# Designing a minibinder against a Streptomyces PqqD family chaperone

The surface this binder covers is a small β-sheet with exposed hydrophobic side chains, an acidic loop at one end, and a groove where the edge of the sheet meets neighbouring helices. It belongs to our target, a lasso peptide biosynthesis PqqD family chaperone from Streptomyces. The 70-residue binder lays helices across the sheet and runs a short strand along its edge.

The target sequence is: MRLAQSVSTLDTDDGTVLLHERDGKFYQLNATGSEVLSRLLAGERLPDVVSGIAERSGAVRETVHRDVTALIDRLRGAGLVAP

The starting binder is: MSKREVARILFEALKESGGKREKAFKKIEEIIEKLEDEEDREALREALEKMKEGFNLLKKRPIFGIIELN

In silico complex, binder last:
């Protein structure tokens, strides 16, 4: 997974902001969304990202997987990432 | 002032502030005060308030959240 063309990111004290420069849309991620994005952009595989979050948070793995998948779908739908 | 210009101002203020939101908010307030066009001031003020609200809303999300400001 990689950032789409014309997308800039910046880490903030509570998460990440993304600017889609061509359409002028500004997006905000919270800290957990920022972690997911960072790990996937670094080349980590989805199962490993999900397992790491579930272990650290104590959340049910199936719930984490669903929520991570939903976030990825929203990022793709917004044109922020490419496969 | 276009949506692209507004979004870029917000992003650059955050970048110049090292990602520290409160420092960025102060920079944006200073920019607003120096703008002469009332429509530009109102547009940037509205965007600043939406950005602040967006950060607050994301704190309430249980695990993951993404909010679009435009």
């Amino acid at each position: 997974m990689r950032l789409a063309q014309s997308v800039s990111t910046l880490d903030t004290d509570d998460g990440t902001v993304l600017l889609h420069e061509r359409d002028g849309k500004f997006y905000q991620l919270n800290a957990t969304g920022s972690e997911v994005l960072s790990r996937l952009l670094a080349g980590e595989r989805l199962p490993d990202v999900v397992s790491g979050i579930a272990e650290r948070s104590g959340a049910v793995r199936e719930t984490v997987h669903r929520d991570v998948t939903a976030l990825i779908d929203r990022l793709r739908g917004a044109g922020l990432v490419a496969p | 002032m276009s949506k692209r210009e507004v979004a870029r101002i917000l992003f650059e203020a955050l970048k110049e502030s090292g990602g520290k939101r409160e420092k960025a908010f102060k920079k944006i307030e200073e920019i607003i005060e120096k703008l002469e066009d009332e429509e530009d001031r109102e547009a940037l003020r509205e965007a600043l308030e939406k950005m602040k609200e967006g950060f607050n809303l994301l704190k309430k999300r249980p695990i993951f959240g993404i909010i679009e400001l435009n």

Every structure here is predicted, and every statement about binding is drawn from those predictions, with nothing measured. Each mutant is made from the best design so far, which we call the template, and is compared with it. Mutations are always in the binder.

1. K20->Q leaves predicted binding about the same. Lysine and glutamine alike only graze the target's D13 from this loop position, so the positive charge seems to contribute little. The starting design remains the template.

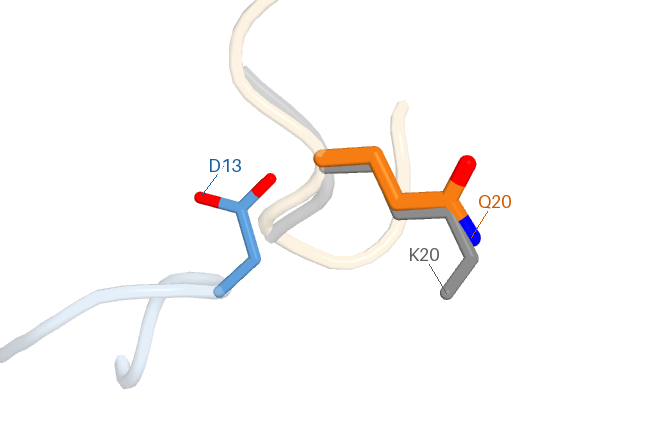
K20->Q is shown beside target D13, with the old side chain in gray, the new one in orange and the target in blue. These views use one predicted model apiece and draw its polar contacts as dashes; the text counts only contacts that most of the models share.

2. I67->N is predicted to strengthen binding. This strand residue already pairs its backbone with that of the target's Q28, and asparagine adds a side-chain hydrogen bond to the same residue. Isoleucine cannot make that bond, which may account for the gain. This mutant becomes the template.

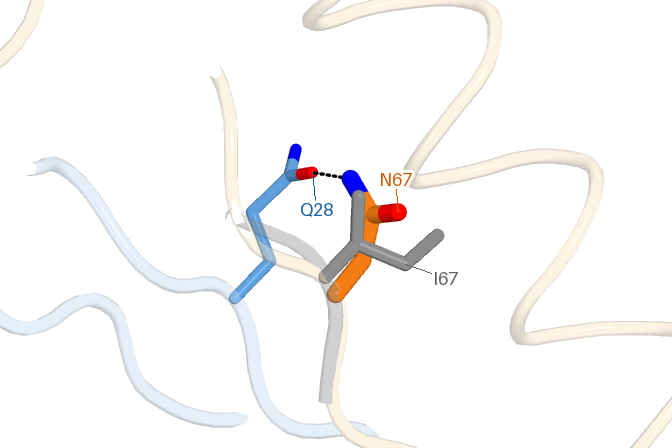
I67->N is shown with target Q28.

3. With I66->R, the modelled interaction gets much weaker. Isoleucine reaches from the strand into a pocket lined by the target's Y27, L29, L71 and R74. Of these, arginine keeps only R74, a residue of like charge, so lost hydrophobic packing and repulsion are both likely causes. Farther away, the binder's R21 loses its salt bridge to target D13. We keep the template.

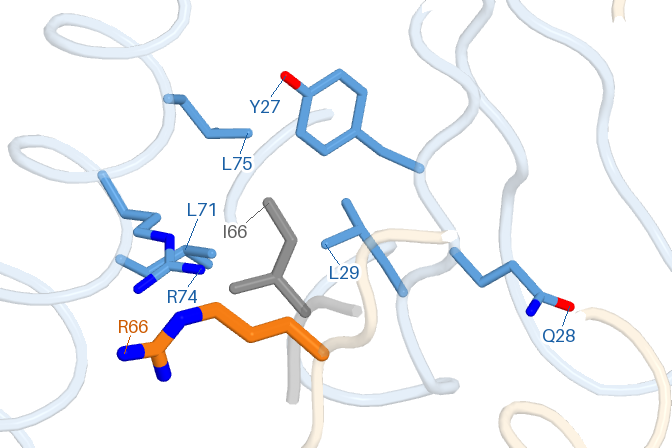
I66->R is shown among target Y27, L29, L71, R74 and L75.

4. L14->M/L69->Y sends computed binding sharply down. In the first helix, L14 rests against the target's V17 and F26, whereas methionine meets T12 instead. Near the binder's end, tyrosine retains the contacts with target F26 and adds packing and a hydrogen bond with Q28. The binder's R21 also lets go of target D13. We cannot divide the blame between the mutations, and neither is kept.

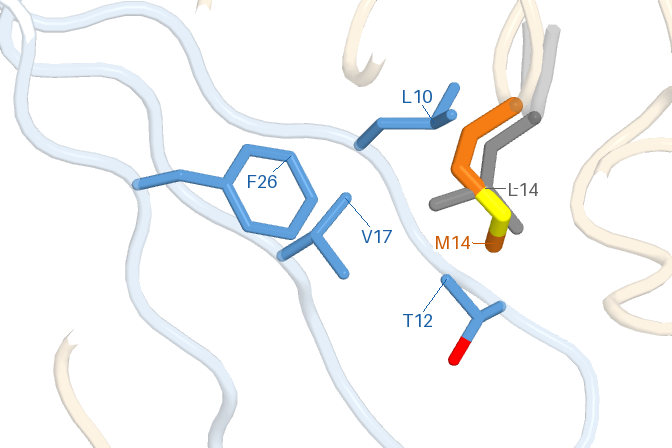
L14->M is shown with target L10, T12, V17 and F26.

5. A7->M/F11->I is predicted to weaken binding greatly. From the first helix, F11 spreads its ring over the target's S8, T9, L10, V17, L19 and F26, while isoleucine reaches only V17 and L19. Binder position 7 trades target G24 for F26, and the binder's L14 loses touch with that ring. Poorer coverage of the sheet is a plausible cause, though the mutations are not separated. The template stands.

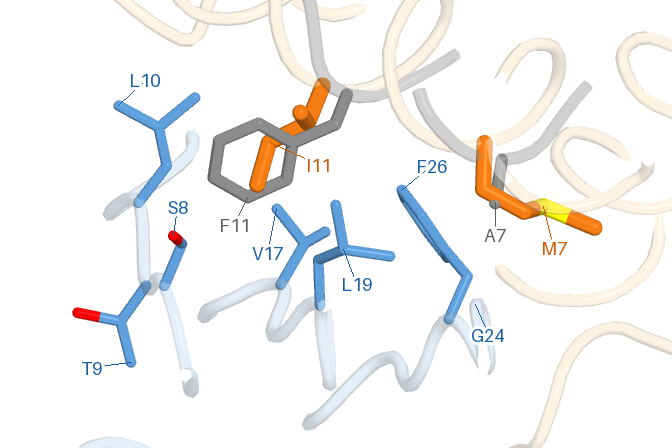
A7->M/F11->I is shown against target S8, T9, L10, V17, L19, G24 and F26.

6. Computed binding goes down with N67->A. The backbone still pairs with the target's Q28, but alanine has no amide to make the side-chain hydrogen bond. This supports the idea that the bond is useful in this template, and asparagine stays.

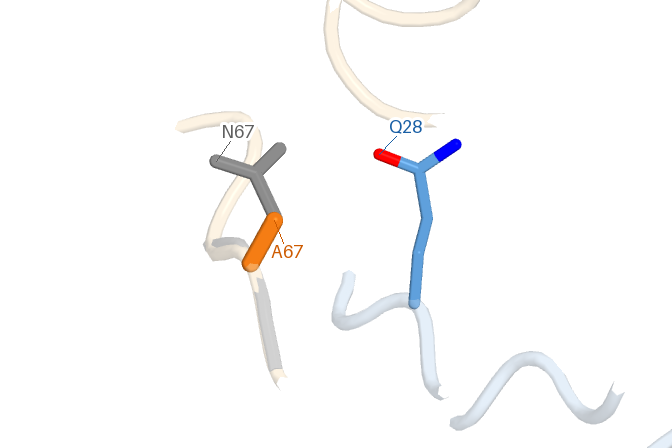
N67->A is shown beside target Q28.

7. L14->F/G19->K makes the modelled interaction much weaker. Phenylalanine keeps the target's F26 but exchanges V17 for T12. Lysine, in the following loop, preserves the backbone bond to target D13 and adds contact with L10 and D11, yet the binder's R21 loses its hold on D13. The extra bulk may disturb the fit against the acidic loop, and either mutation could be responsible. Both are dropped.

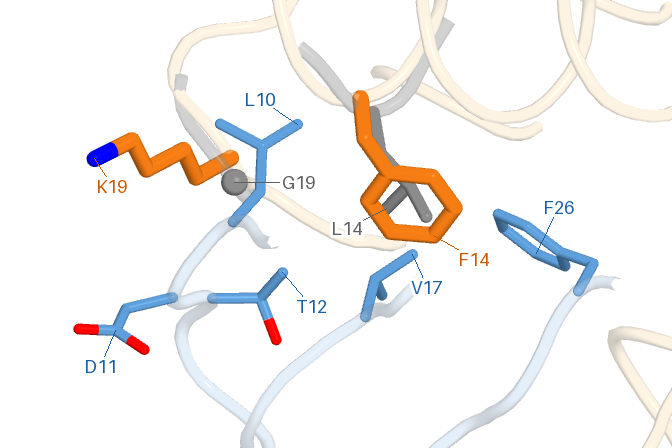
L14->F/G19->K is shown with target L10, D11, T12, V17 and F26.

8. N56->D makes no real difference to predicted binding. Neither side chain at this position in the third helix has a lasting contact with the target, which probably explains why the new charge is tolerated. The template is unchanged.

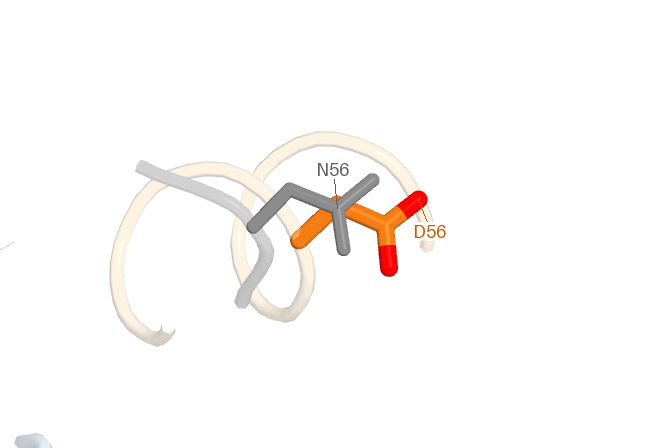
N56->D is shown with no target residue near enough to draw.

9. With I66->L, the modelled interaction gets stronger. Leucine keeps the contacts with the target's Y27, L29 and R74, including the backbone hydrogen bond to R74, and touches L75 in place of L71. It is the same size as isoleucine but branches farther from the backbone, a shape that may suit this hydrophobic pocket better. The template now carries L66 and N67.

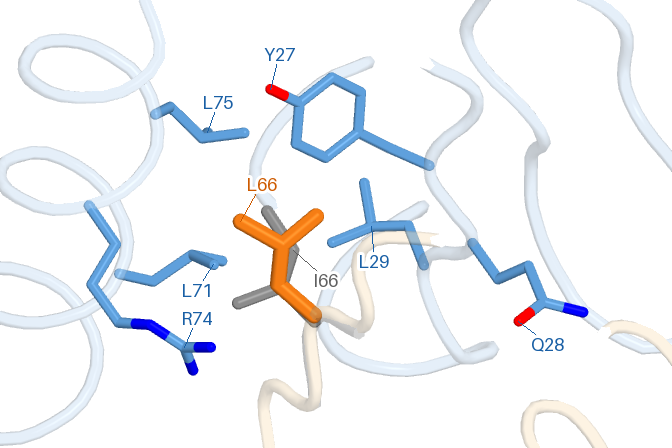
I66->L is shown among target Y27, L29, L71, R74 and L75.

10. Computed binding holds steady with K3->N. At the start of the first helix, either residue merely brushes the target's G24. The binder's R4 gains a hydrogen bond to the backbone of target E21 without evident benefit, and the mutation is not kept.

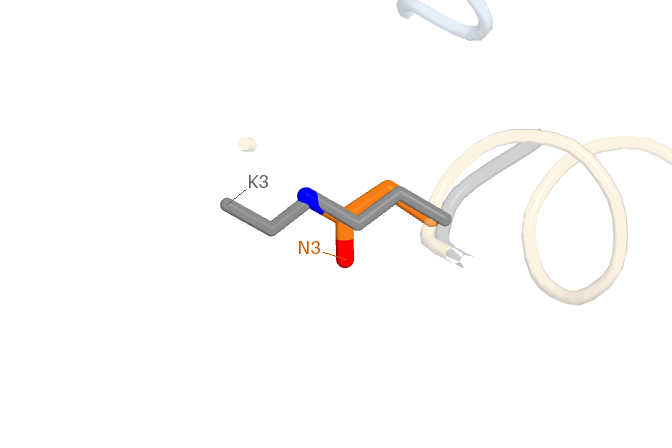
K3->N is shown with no target residue in drawing range.

11. L69->V leaves the modelled interaction about as strong as before. Valine preserves the backbone pairing and packing with the target's F26 and also touches Q28, while the binder's N70 gains hydrogen bonds to the target backbone. A smaller hydrophobic residue seems adequate here, but the template keeps leucine.

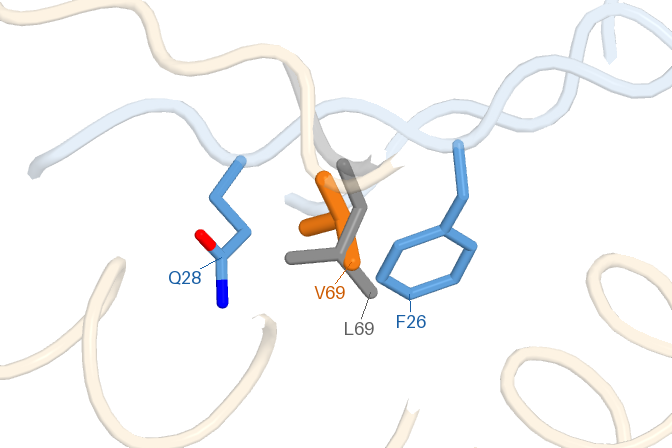
L69->V is shown with target F26 and Q28.

12. For A7->E/F11->M, computed binding falls steeply. Methionine lies against the target's L10, V17, L18 and L19 but gives up S8, T9 and F26. At binder position 7, contact shifts from target G24 to F26, putting an acidic side chain against a nonpolar ring. Either change could be costly, and we keep neither. As in mutant 5, replacing the binder's F11 accompanies a large loss.

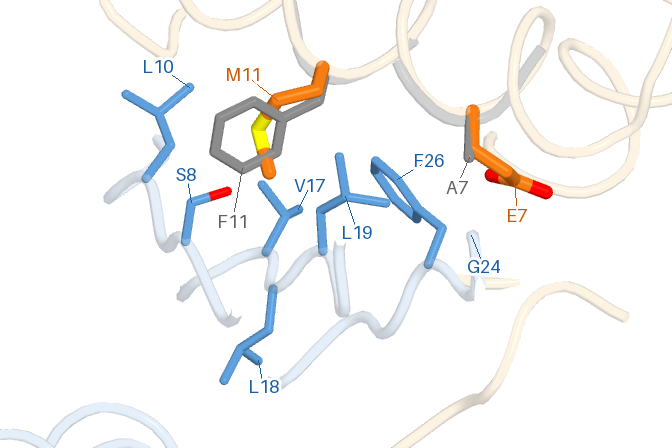
A7->E/F11->M is shown against target S8, L10, V17, L18, L19, G24 and F26.

13. G65->S is predicted to weaken binding by a wide margin. In the loop leading into the binder's strand, serine makes the same backbone hydrogen bonds to the target's N30 as glycine, so the contacts do not explain the result. Perhaps this version of the loop needs glycine's conformational freedom. The template stays as it is.

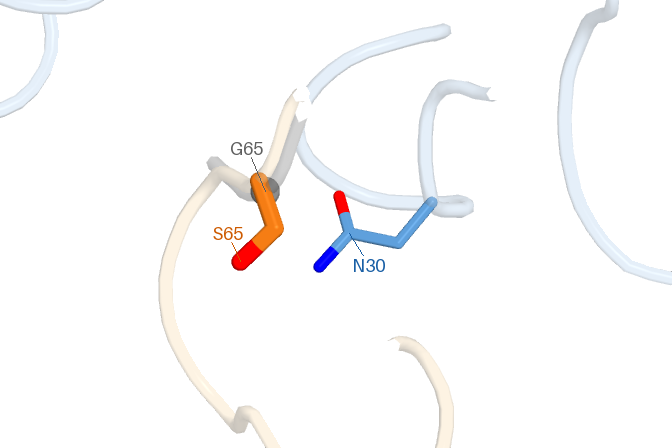
G65->S is shown beside target N30.

14. F64->P/G65->S raises computed binding. Proline keeps phenylalanine's contacts with the target's T32, D67, V68 and L71, but loses V36, I53 and a backbone hydrogen bond to T32. The binder's P62 now bonds to that threonine, and its R61 and L58 gain contacts with target N30, to which position 65 remains bonded.

The only difference from mutant 13 is the proline, so with serine present it turns a large predicted loss into a gain. Its ring may fix the loop in a shape that accommodates a side chain at position 65, although we do not see proline without the serine. Both mutations enter the template.

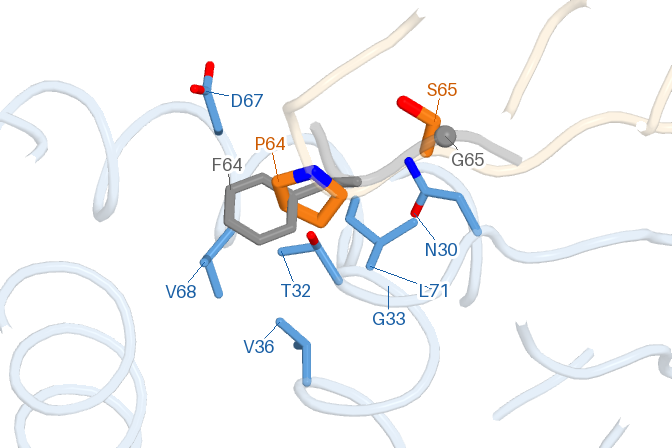
F64->P/G65->S is shown with target N30, T32, V36, D67, V68 and L71.

15. K3->N, made on this new template, again has no appreciable effect on predicted binding. The position still only skims the target's G24, and lysine stays.

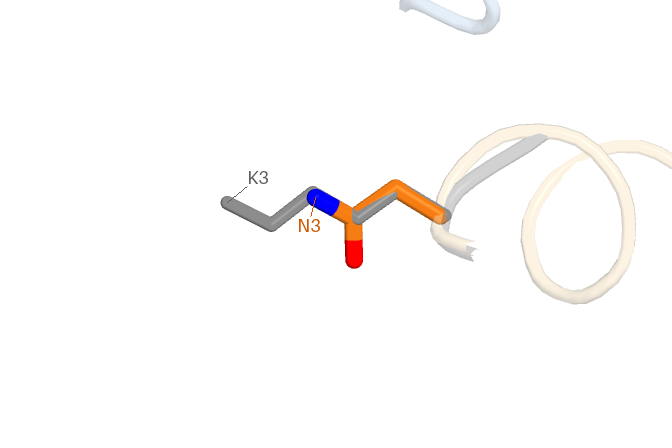
K3->N is shown with no target residue close enough to appear.

16. The modelled interaction becomes far weaker with L58->A. From the third helix, leucine covers the target's Q28, L29 and N30, whereas alanine hardly reaches that strand. Backbone hydrogen bonds also disappear between binder M51 and target Q28, and between binder R21 and target D13. Leucine's bulk probably helps seat the helices on the sheet, and we retain it.

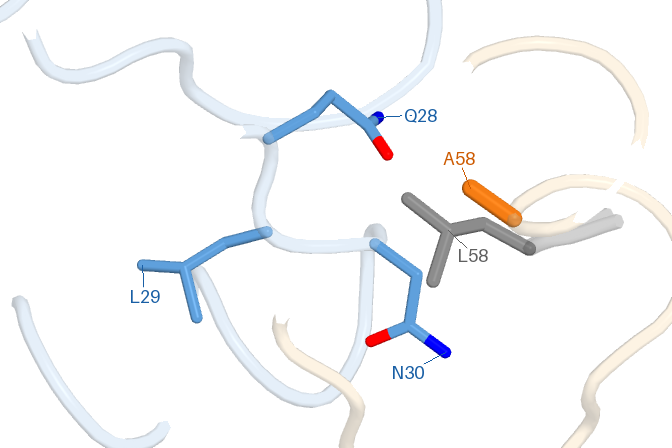
L58->A is shown against target Q28, L29 and N30.

17. K3->N/L14->V leaves computed binding essentially level. Binder position 3 remains at the fringe, near the target's G24. Valine keeps target V17 and exchanges F26 for L10, so touching F26 from position 14 appears dispensable when a compact hydrophobic residue still sits on the sheet. The template does not change.

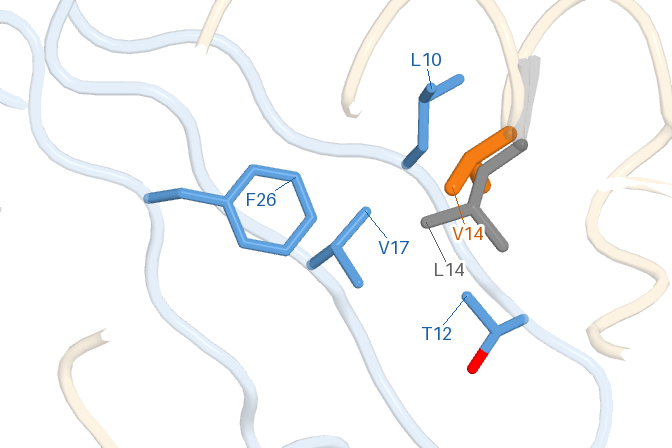
L14->V is shown with target L10, T12, V17 and F26.

18. With I63->T/N67->L, predicted binding is about the same. In the loop, threonine reproduces isoleucine's contacts with the target's N30 and D67. Leucine keeps the backbone pairing with target Q28 but loses the side-chain hydrogen bond, so that bond is not indispensable. Leucine's size or the accompanying threonine may compensate, but the contacts do not show how. Neither mutation is carried forward.

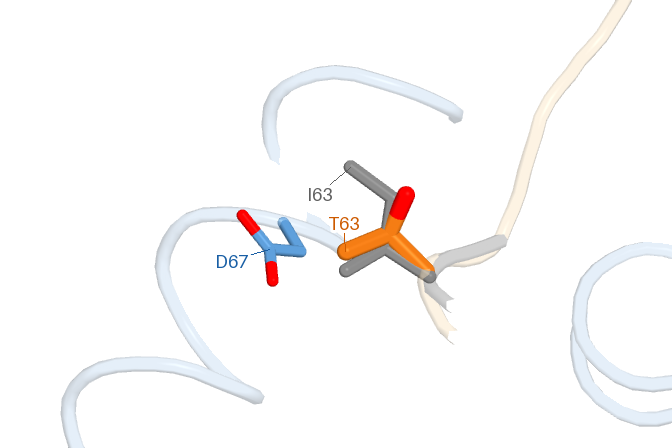
I63->T is shown beside target D67.

19. S65->Y/E68->P neither strengthens nor weakens the modelled interaction noticeably. Tyrosine maintains the backbone bonds to the target's N30, suggesting that the loop containing P64 has room for a large side chain here. Proline in the strand still lies against target Y27 but gives up the salt bridge to K25, at no net cost in this pair. We keep the template.

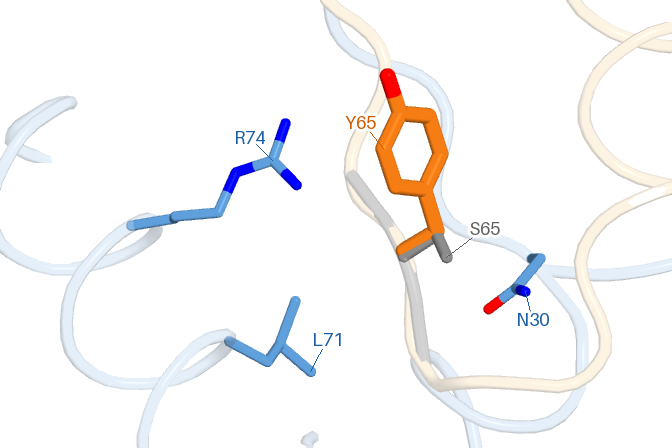
S65->Y is shown with target N30, L71 and R74.

The best design overall is mutant 14, which carries F64->P/G65->S/I66->L/I67->N relative to the start. It is predicted to bind far more strongly than the starting design, and its interface is modelled with confidence.

Its sequence is: MSKREVARILFEALKESGGKREKAFKKIEEIIEKLEDEEDREALREALEKMKEGFNLLKKRPIPSLNELN

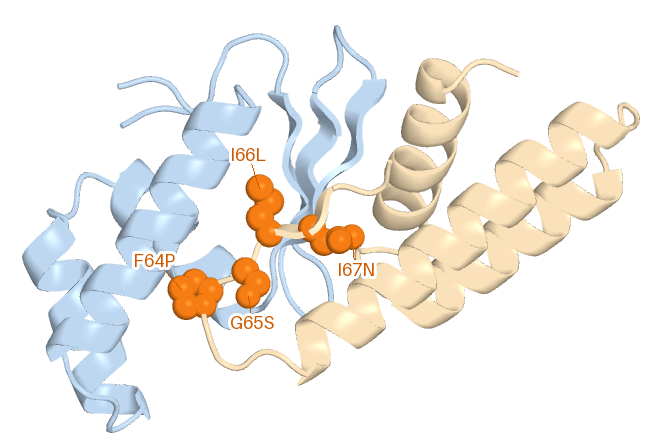
The final complex is shown with the target in pale blue, the binder in pale orange and the side chains that differ from the start as orange spheres.

So what does this target want from a binder? Along the edge of its sheet, the predictions favor backbone pairing with target F26, Q28 and N30. On the binder, they favor an aliphatic residue at position 66, with leucine ahead of isoleucine, and asparagine at 67 over isoleucine or alanine, though leucine there does as well when paired with T63. In the preceding loop, they favor P64 and S65 together.

Across the face of the sheet, the favored designs keep a substantial hydrophobic residue at binder position 58 and leucine or valine at 14. They also keep an aromatic F11 beside a small A7, although those positions only ever change together. At the target's acidic loop, they keep the binder's R21 engaged with D13, a contact that erodes in several of the mutants with the largest predicted losses. Binder positions 3, 20 and 56 tolerate the substitutions tried, and position 69 accepts valine.

The predictions argue against putting a positive charge in the pocket beside target R74, trimming binder L58 to alanine, or introducing S65 while F64 remains. They also counsel caution with methionine or phenylalanine at binder position 14, each seen only in a double mutant whose computed binding drops sharply.